# Mutating a helical minibinder against CopZ

CopZ is a small chaperone that carries copper ions inside cells. The site considered here combines a hydrophobic patch, a loop with accessible backbone groups, and strands bearing positively charged lysines.

Target sequence: MKSIIQLQTLTCPSCMQKIEQGLSRQSGVTKVNVLFNASKVKVEFQPEIITPQEIQQVIETLGYVVEGIQLKELA

Starting binder, 89 residues: SARMAARRFKRLARRAVRSGRMSRFEAMMIPLALNDIIVEARDLEAEPHSPEARELRREIRRLLRRLERLARRFPGLFSRELRELKRAA

Predicted complex (target, then binder):
């Protein structure tokens, strides 16, 4: 399953590494891509292990503002 | 969006080629702009014949001409991005 997470505008490239590493440590997260210019995070995850709400909470605990979430099933 | 990232890449690449210098800012920001495009291209592999995928591949082919010029002017930079974008074209 895939989550597309819109963040408040990112201004610091080092923020990408924090977000990627913080999400990659979570059980059930299989792939993380941070799009700096779009201020989006794309997360592939196993919904039986981690929920979109838990993914959002990880990002918010790291100090970043989530403006929206879109869910997409993987083809 | 991929359009925004493409515009940012073109602006930065043009500056670097015309000036003959690669600033630290350009060396950092060019890969970030290209990464947005690479990730979007990977997502559209699930819909390879969609209008969005066709338009993105056309944009990638245009970007590749600029990126190849940039890589010739500044050897040893952007090798990963060049490889990824060629795969996506």
């Amino acid at each position: 399953m895939k989550s597309i997470i819109q963040l408040q505008t990112l201004t610091c490239p080092s923020c990408m590494q924090k977000i990627e590493q913080g999400l990659s440590r979570q059980s059930g997260v299989t792939k993380v891509n941070v799009l700096f210019n779009a201020s989006k995070v794309k997360v592939e995850f196993q919904p039986e292990i981690i929920t979109p709400q838990e993914i959002q909470q990880v990002i918010e605990t790291l100090g970043y503002v989530v403006e929206g979430i879109q869910l997409k099933e993987l083809a | 969006s991929a359009r925004m990232a493409a515009r940012r890449f073109k602006r930065l690449a043009r500056r670097a080629v015309r000036s003959g210098r690669m600033s630290r800012f350009e060396a950092m920001m060019i890969p970030l702009a290209l990464n947005d495009i690479i990730v979007e291209a990977r997502d559209l592999e699930a819909e390879p014949h969609s209008p969005e995928a066709r338009e993105l591949r056309r944009e990638i082919r245009r970007l590749l001409r600029r990126l190849e010029r940039l890589a010739r002017r500044f050897p040893g930079l952007f090798s990963r991005e060049l490889r990824e974008l060629k795969r996506a074209a």

All the structures and binding effects below are predicted by computation, and none has been measured.

The binder starts out leaning mainly on its second helix. Its L32 rests on target P13, M16 and F36, its D36 hydrogen-bonds to the target loop, and its E40 and D43 pair with lysines. Each candidate is made from, and compared with, the best design so far, called the baseline.

## The second helix across the site

What does V39->I mean for binding to CopZ? Binding is predicted to improve. Like valine, isoleucine at this second-helix position lies against target strand residues N33 and L35. The partners are unchanged, so its extra carbon may simply fill the space better. This candidate becomes the baseline.

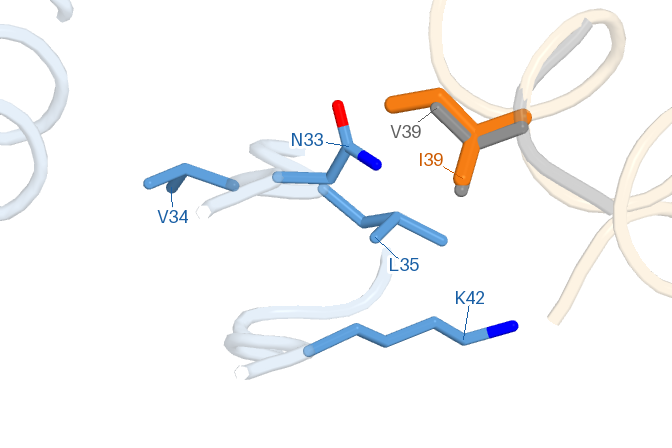
V39->I beside target N33, V34, L35 and K42, with the old side chain gray, the new one orange and target residues blue. Here and below, any dashes link polar atoms that lie close in one sampled model; the text goes by what most predictions agree on, which may be fewer bonds.

If I introduce D36->Q, does binding go down? Yes, predicted binding drops sharply. The aspartate touches target L35 and N37 and hydrogen-bonds to the backbone of target F36, N37 and A38. With glutamine, no reliable bound arrangement emerges. A short, charged carboxylate probably suits this loop in a way that a longer, neutral amide cannot.

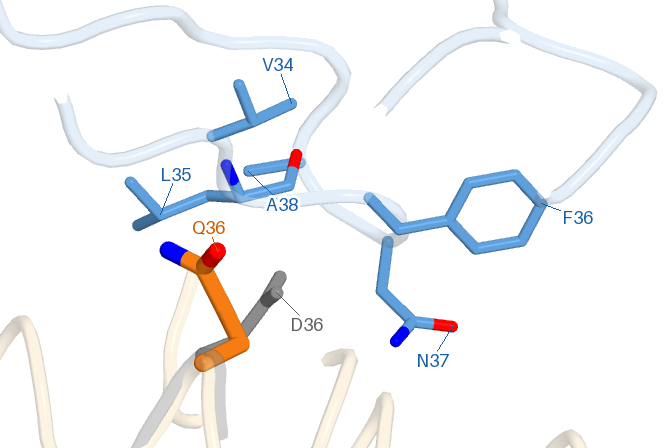
D36->Q laid onto the baseline pose, beside target L35, F36, N37 and A38.

Would you expect L32->N + D36->G to loosen the binder's hold? Yes, the modelled hold loosens greatly, and the binder's placement becomes uncertain. Asparagine puts a polar group where leucine meets target P13, M16 and F36, while glycine has no side chain to bond with the loop. Either change could be responsible.

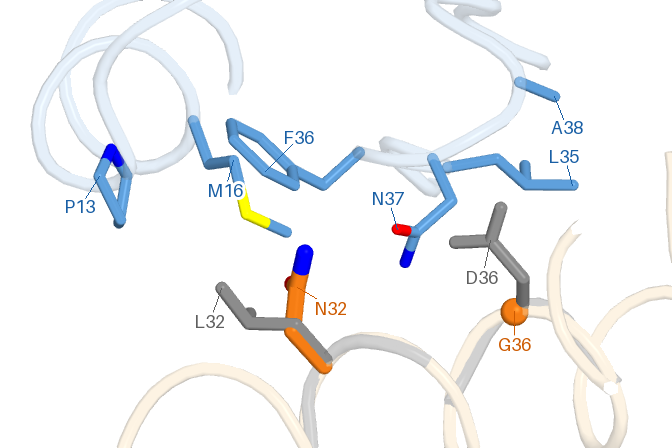
L32->N + D36->G laid onto the baseline pose, with target P13, M16 and L35 through A38.

How does D43->Q affect binding? Predicted binding is greatly reduced. Near the end of the second helix, D43 forms salt bridges with target K2 and K42, whereas the glutamine candidate has no dependable docking position. Glutamine can hydrogen-bond but is neutral, which suggests that negative charge matters between these lysines.

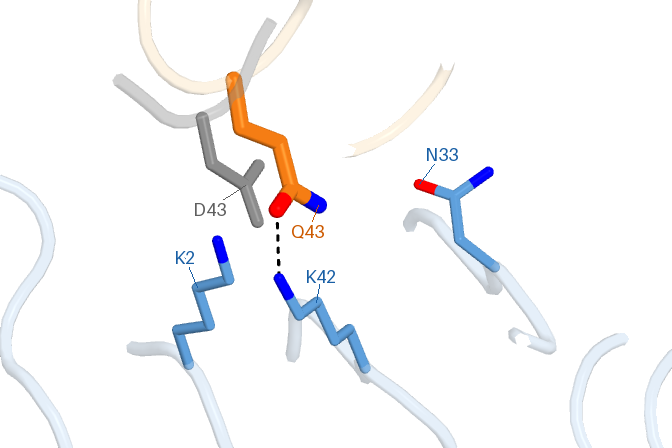
D43->Q near target K2, N33 and K42.

If I make L32->R + D43->E, does binding fall? Yes, it is computed to fall steeply, and no convincing complex forms. Arginine brings a charge to the hydrophobic patch that leucine covers. Glutamate keeps the charge facing target K2 and K42 but reaches farther. Because the mutations come together, we cannot tell whether glutamate alone would be tolerated.

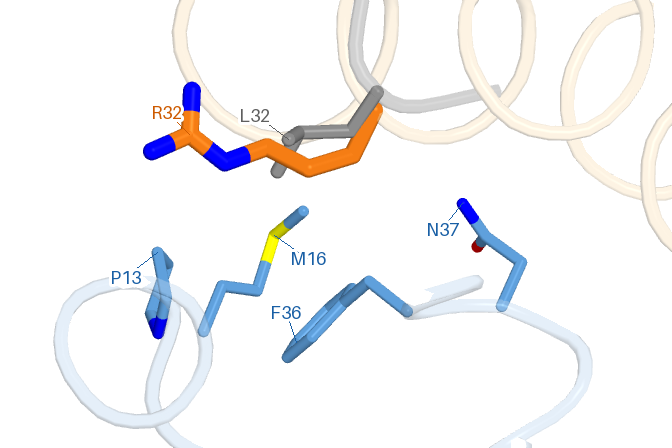
L32->R beside target P13, M16, F36 and N37.

Should L32->F loosen the hold on CopZ? Yes, the predicted hold is much weaker. Phenylalanine still touches target P13, M16 and F36, and the backbone hydrogen bond to target N37 survives, so the contacts do not explain the loss. Perhaps a rigid ring fits the patch less well than leucine's smaller, branched side chain.

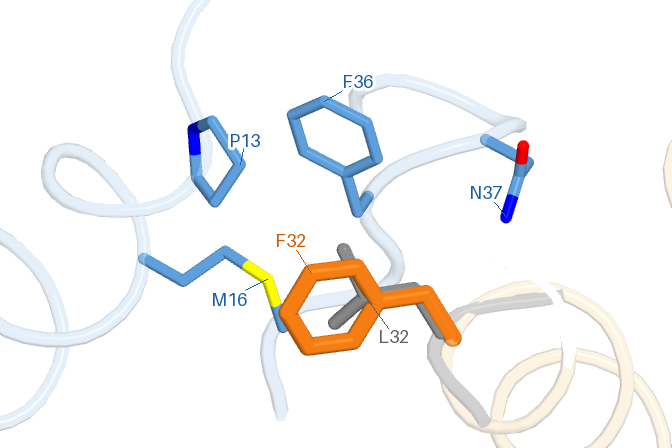
L32->F against target P13, M16, F36 and N37.

What follows from L32->F + D43->S? Much weaker binding is predicted, with no trustworthy placement of the binder. The ring at the hydrophobic patch is already costly alone, and serine cannot replace aspartate's salt bridges to target K2 and K42, although its share of the loss is unknown. The baseline still carries only V39->I.

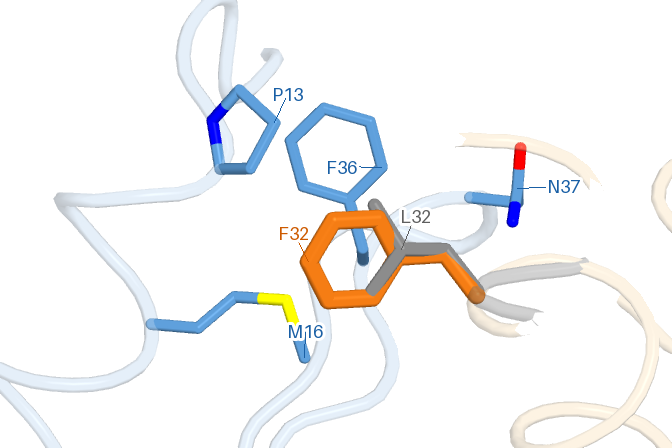
L32->F laid onto the baseline pose, with target P13, M16, F36 and N37.

## Along the target's loop and strands

If I introduce A33->F, does binding go down? No, predicted binding goes up. On the second helix, alanine only grazes target N37, while phenylalanine rests against it. The binder also shifts: its E47 and E52 form salt bridges with target K72, and its E55 with target K40. In exchange, binder R8 loses its hydrogen bond to target N37, and binder M28 and M29 leave target P13 and F36, respectively. The gain may reflect both the ring and the new seating. This candidate becomes the baseline.

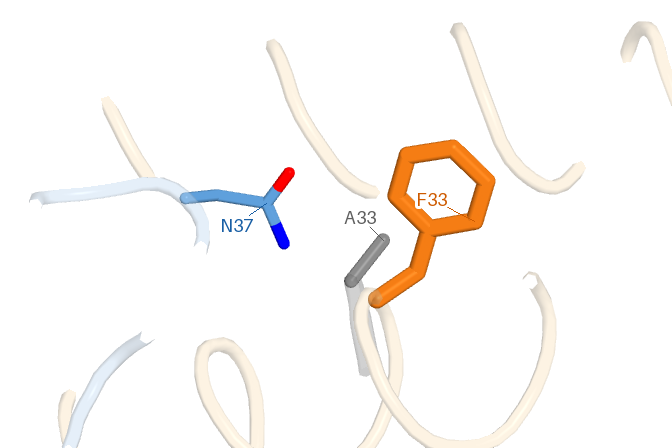
A33->F beside target N37.

Would you expect I39->Y to weaken the grip? Yes, the modelled grip weakens severely. Isoleucine fits against target N33 and L35, but with tyrosine the binder cannot be placed reliably. A large ring with a polar tip is probably too much for this spot on the strand.

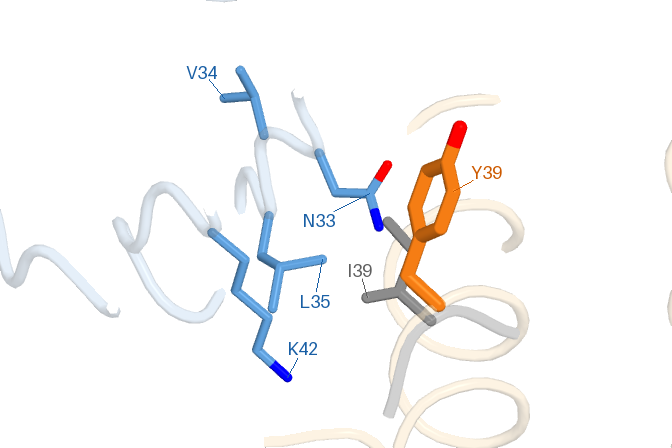
I39->Y near target N33, V34, L35 and K42.

What is the consequence of R42->E? Binding is predicted to decrease. On the second helix, arginine sits close to the like charge of target K31, and glutamate turns this into a salt bridge. Binder A5 and R8 also gain contact with target N37. However, binder E47 and E52 lose target K72, and binder L32 loses its backbone hydrogen bond to target N37. Those losses may outweigh the local gain, and the baseline keeps R42.

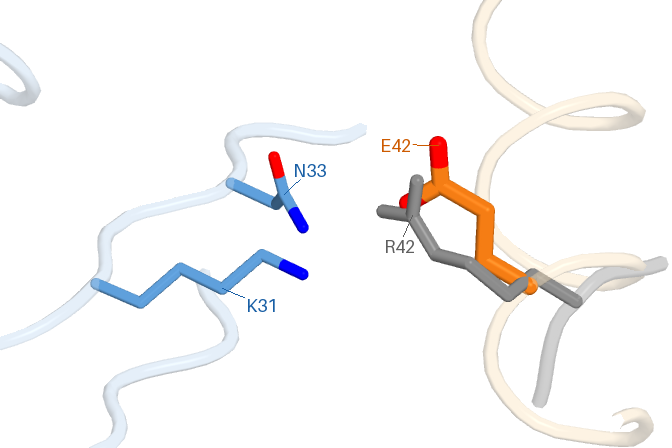
R42->E near target K31 and N33.

If I introduce D36->F + L63->H, does binding drop? Yes, the computed drop is large, and the bound arrangement is uncertain. Phenylalanine cannot make aspartate's hydrogen bonds to the target loop, while histidine replaces a third-helix leucine that touches target N37. The earlier D36->Q result makes the lost aspartate a likely cause, but histidine may contribute.

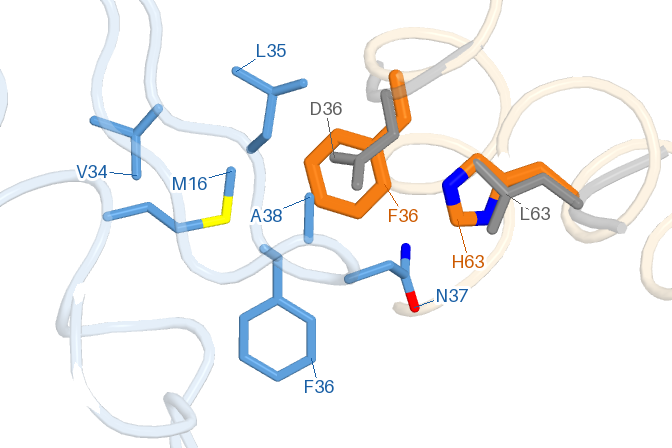
D36->F + L63->H laid onto the baseline pose, with target M16 and V34 through A38.

## Around the target's lysines

Would E55->D loosen the binder's hold? No, the predicted hold is about the same. Glutamate on the third helix reaches target K40, whereas the shorter aspartate makes no lasting contact with the target. That salt bridge appears dispensable. The baseline stays as it is.

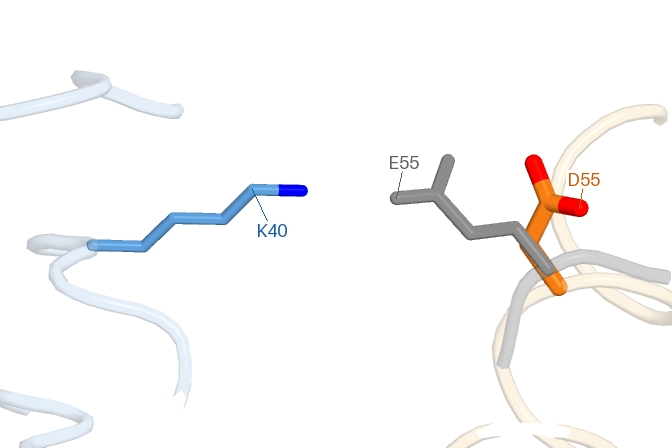
E55->D near target K40.

How does binding respond to V17->G + R42->K? It is predicted to weaken greatly. Binder position 17, in the first helix, has no stable target contact before or after, and the new lysine has none where arginine sat near target K31. The binder shifts, bringing its A5 and R8 to target N37 but losing the salt bridges to target K72 and its L32 backbone bond to target N37. Glycine may destabilize the first helix, though neither mutation is tested alone.

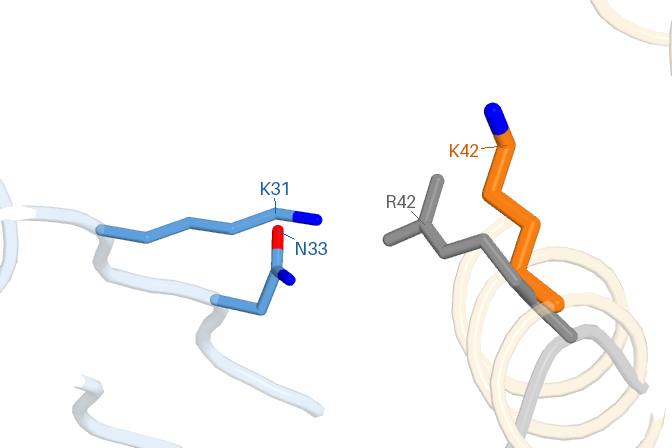
R42->K near target K31 and N33.

If I make I39->L + E40->D, does binding go down? Yes, predicted binding falls a long way. Leucine still meets target N33 and L35. Next to it, aspartate trades glutamate's contact with target L35 for a salt bridge to target K42, and binder E55 loses target K40. Side-chain shape along the strand may matter more than the added charge pair, but the two mutations cannot be separated.

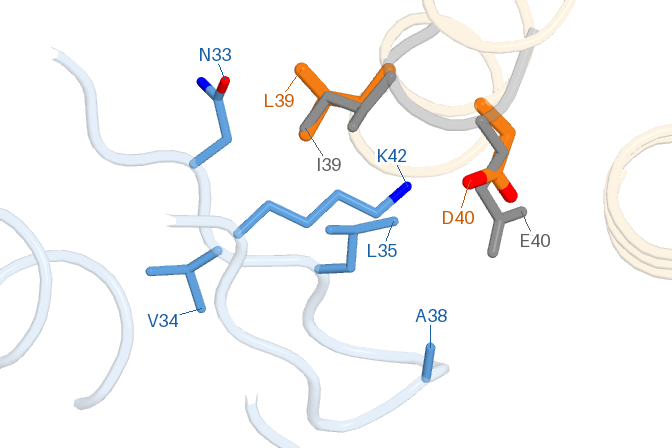
I39->L + E40->D beside target N33, V34, L35, A38 and K42.

Would you expect E47->K to loosen the hold? Yes, the modelled hold is far looser. Glutamate in this binder loop pairs with target K72, while lysine finds no steady partner and may be repelled. The binder shifts, and its A5 and R8 meet target N37. It also loses the salt bridges from its E52 and E55 to target K72 and K40, along with its L32 backbone bond to target N37.

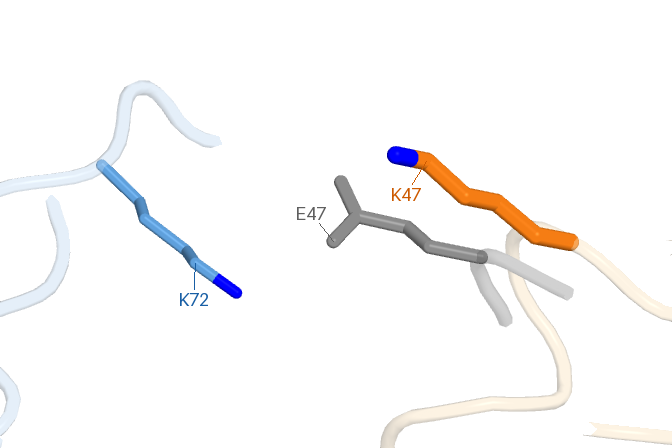
E47->K near target K72.

## Behind and beside the binding face

What does A13->V + P31->T do to binding? Enhanced binding is predicted. Neither position, in the first and second helices respectively, makes steady contact with the target before or after. Elsewhere, binder M28 returns to target P13 and binder E40 pairs with target K40 and K42, while the binder's L32 backbone bond and E55 salt bridge disappear. Removing proline may relax the second helix, or valine may improve internal packing, but neither can be credited alone. Both mutations enter the baseline.

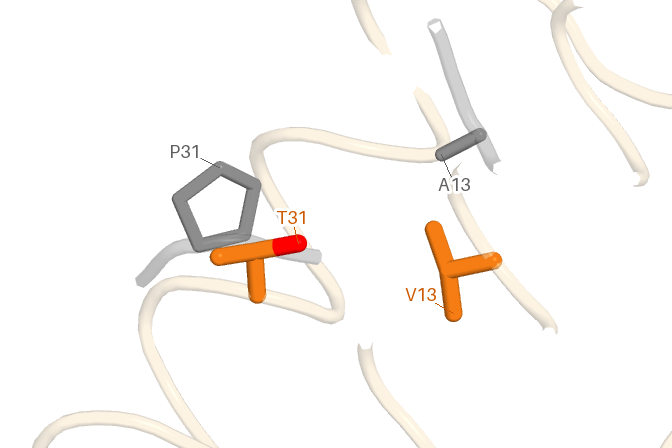
A13->V + P31->T, with no target residue close enough to be drawn.

If I introduce M28->E + F33->A, does binding decline? Yes, it is predicted to decline sharply. Glutamate still touches target P13, but places a charge where methionine offers a nonpolar surface. Alanine gives up most of the ring's contact with target N37, and binder R66 moves its hydrogen bond from that residue's backbone to its side chain. The loss fits the earlier benefit of F33, although both second-helix mutations may contribute.

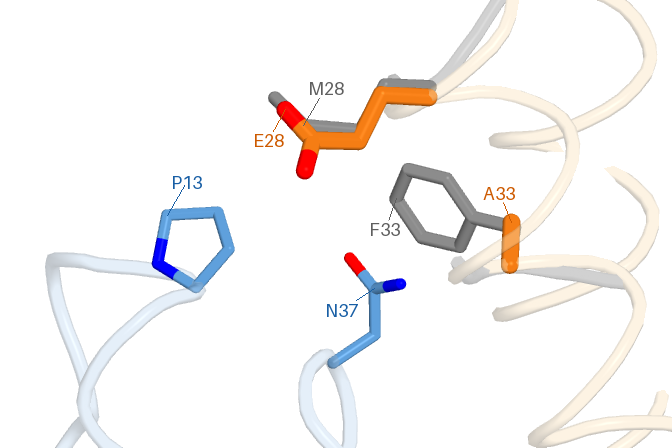
M28->E + F33->A beside target P13 and N37.

Should E59->T weaken the binder's grip? No, the computed grip is essentially unchanged. This third-helix glutamate forms a salt bridge with target K40, whereas threonine only brushes target A38 and K40. Binder R66 gains a hydrogen bond to target N37, which may compensate, as may binder E40's pairing with the same lysine. The mutation is not carried forward.

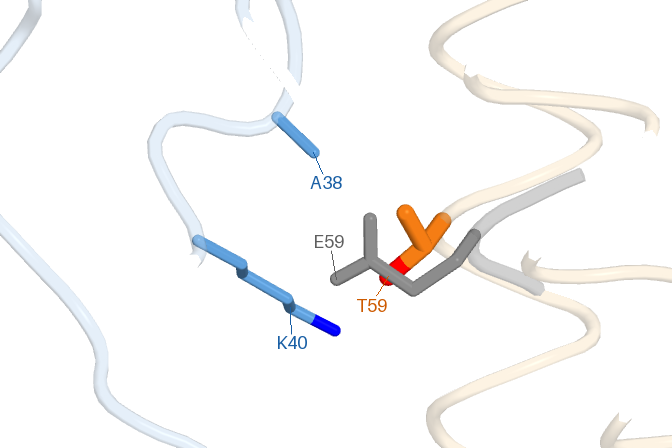
E59->T near target A38 and K40.

## The whole interface

The best design carries A13->V + P31->T + A33->F + V39->I. It is predicted to bind far better than the starting design, and its interface is modelled with confidence.

Final sequence: SARMAARRFKRLVRRAVRSGRMSRFEAMMITLFLNDIIIEARDLEAEPHSPEARELRREIRRLLRRLERLARRFPGLFSRELRELKRAA

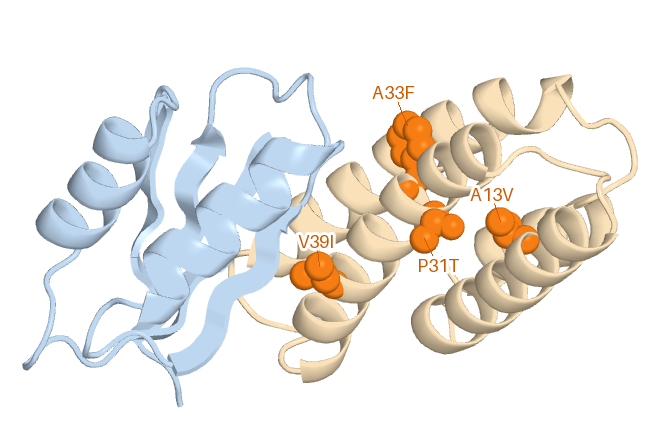
The final complex, with the target pale blue, the binder pale orange and side chains that differ from the start as orange spheres.

The predictions favor a binder whose second helix matches each part of the site. Leucine at position 32 covers target P13, M16 and F36, with binder M28 alongside. Aspartate at 36 bonds to the loop backbone, and phenylalanine at 33 rests on target N37, joined by L63 and R66 from the third helix. Isoleucine at 39 and glutamate at 40 lie along the target strand. Away from the target, valine at 13 and threonine at 31 are favored as a pair.

The predictions also favor acidic side chains facing particular lysines, chiefly binder D43 at target K2 and K42, and binder E47, accompanied by E52, at target K72. The salt bridges from binder E55 or E59 to target K40 appear to matter much less.

They argue against replacing the binder's D36, neutralizing its D43, reversing the charge of its E47, or putting aromatic rings at positions 32 and 39. They also caution against adding a salt bridge when it comes at the cost of contacts elsewhere in the interface.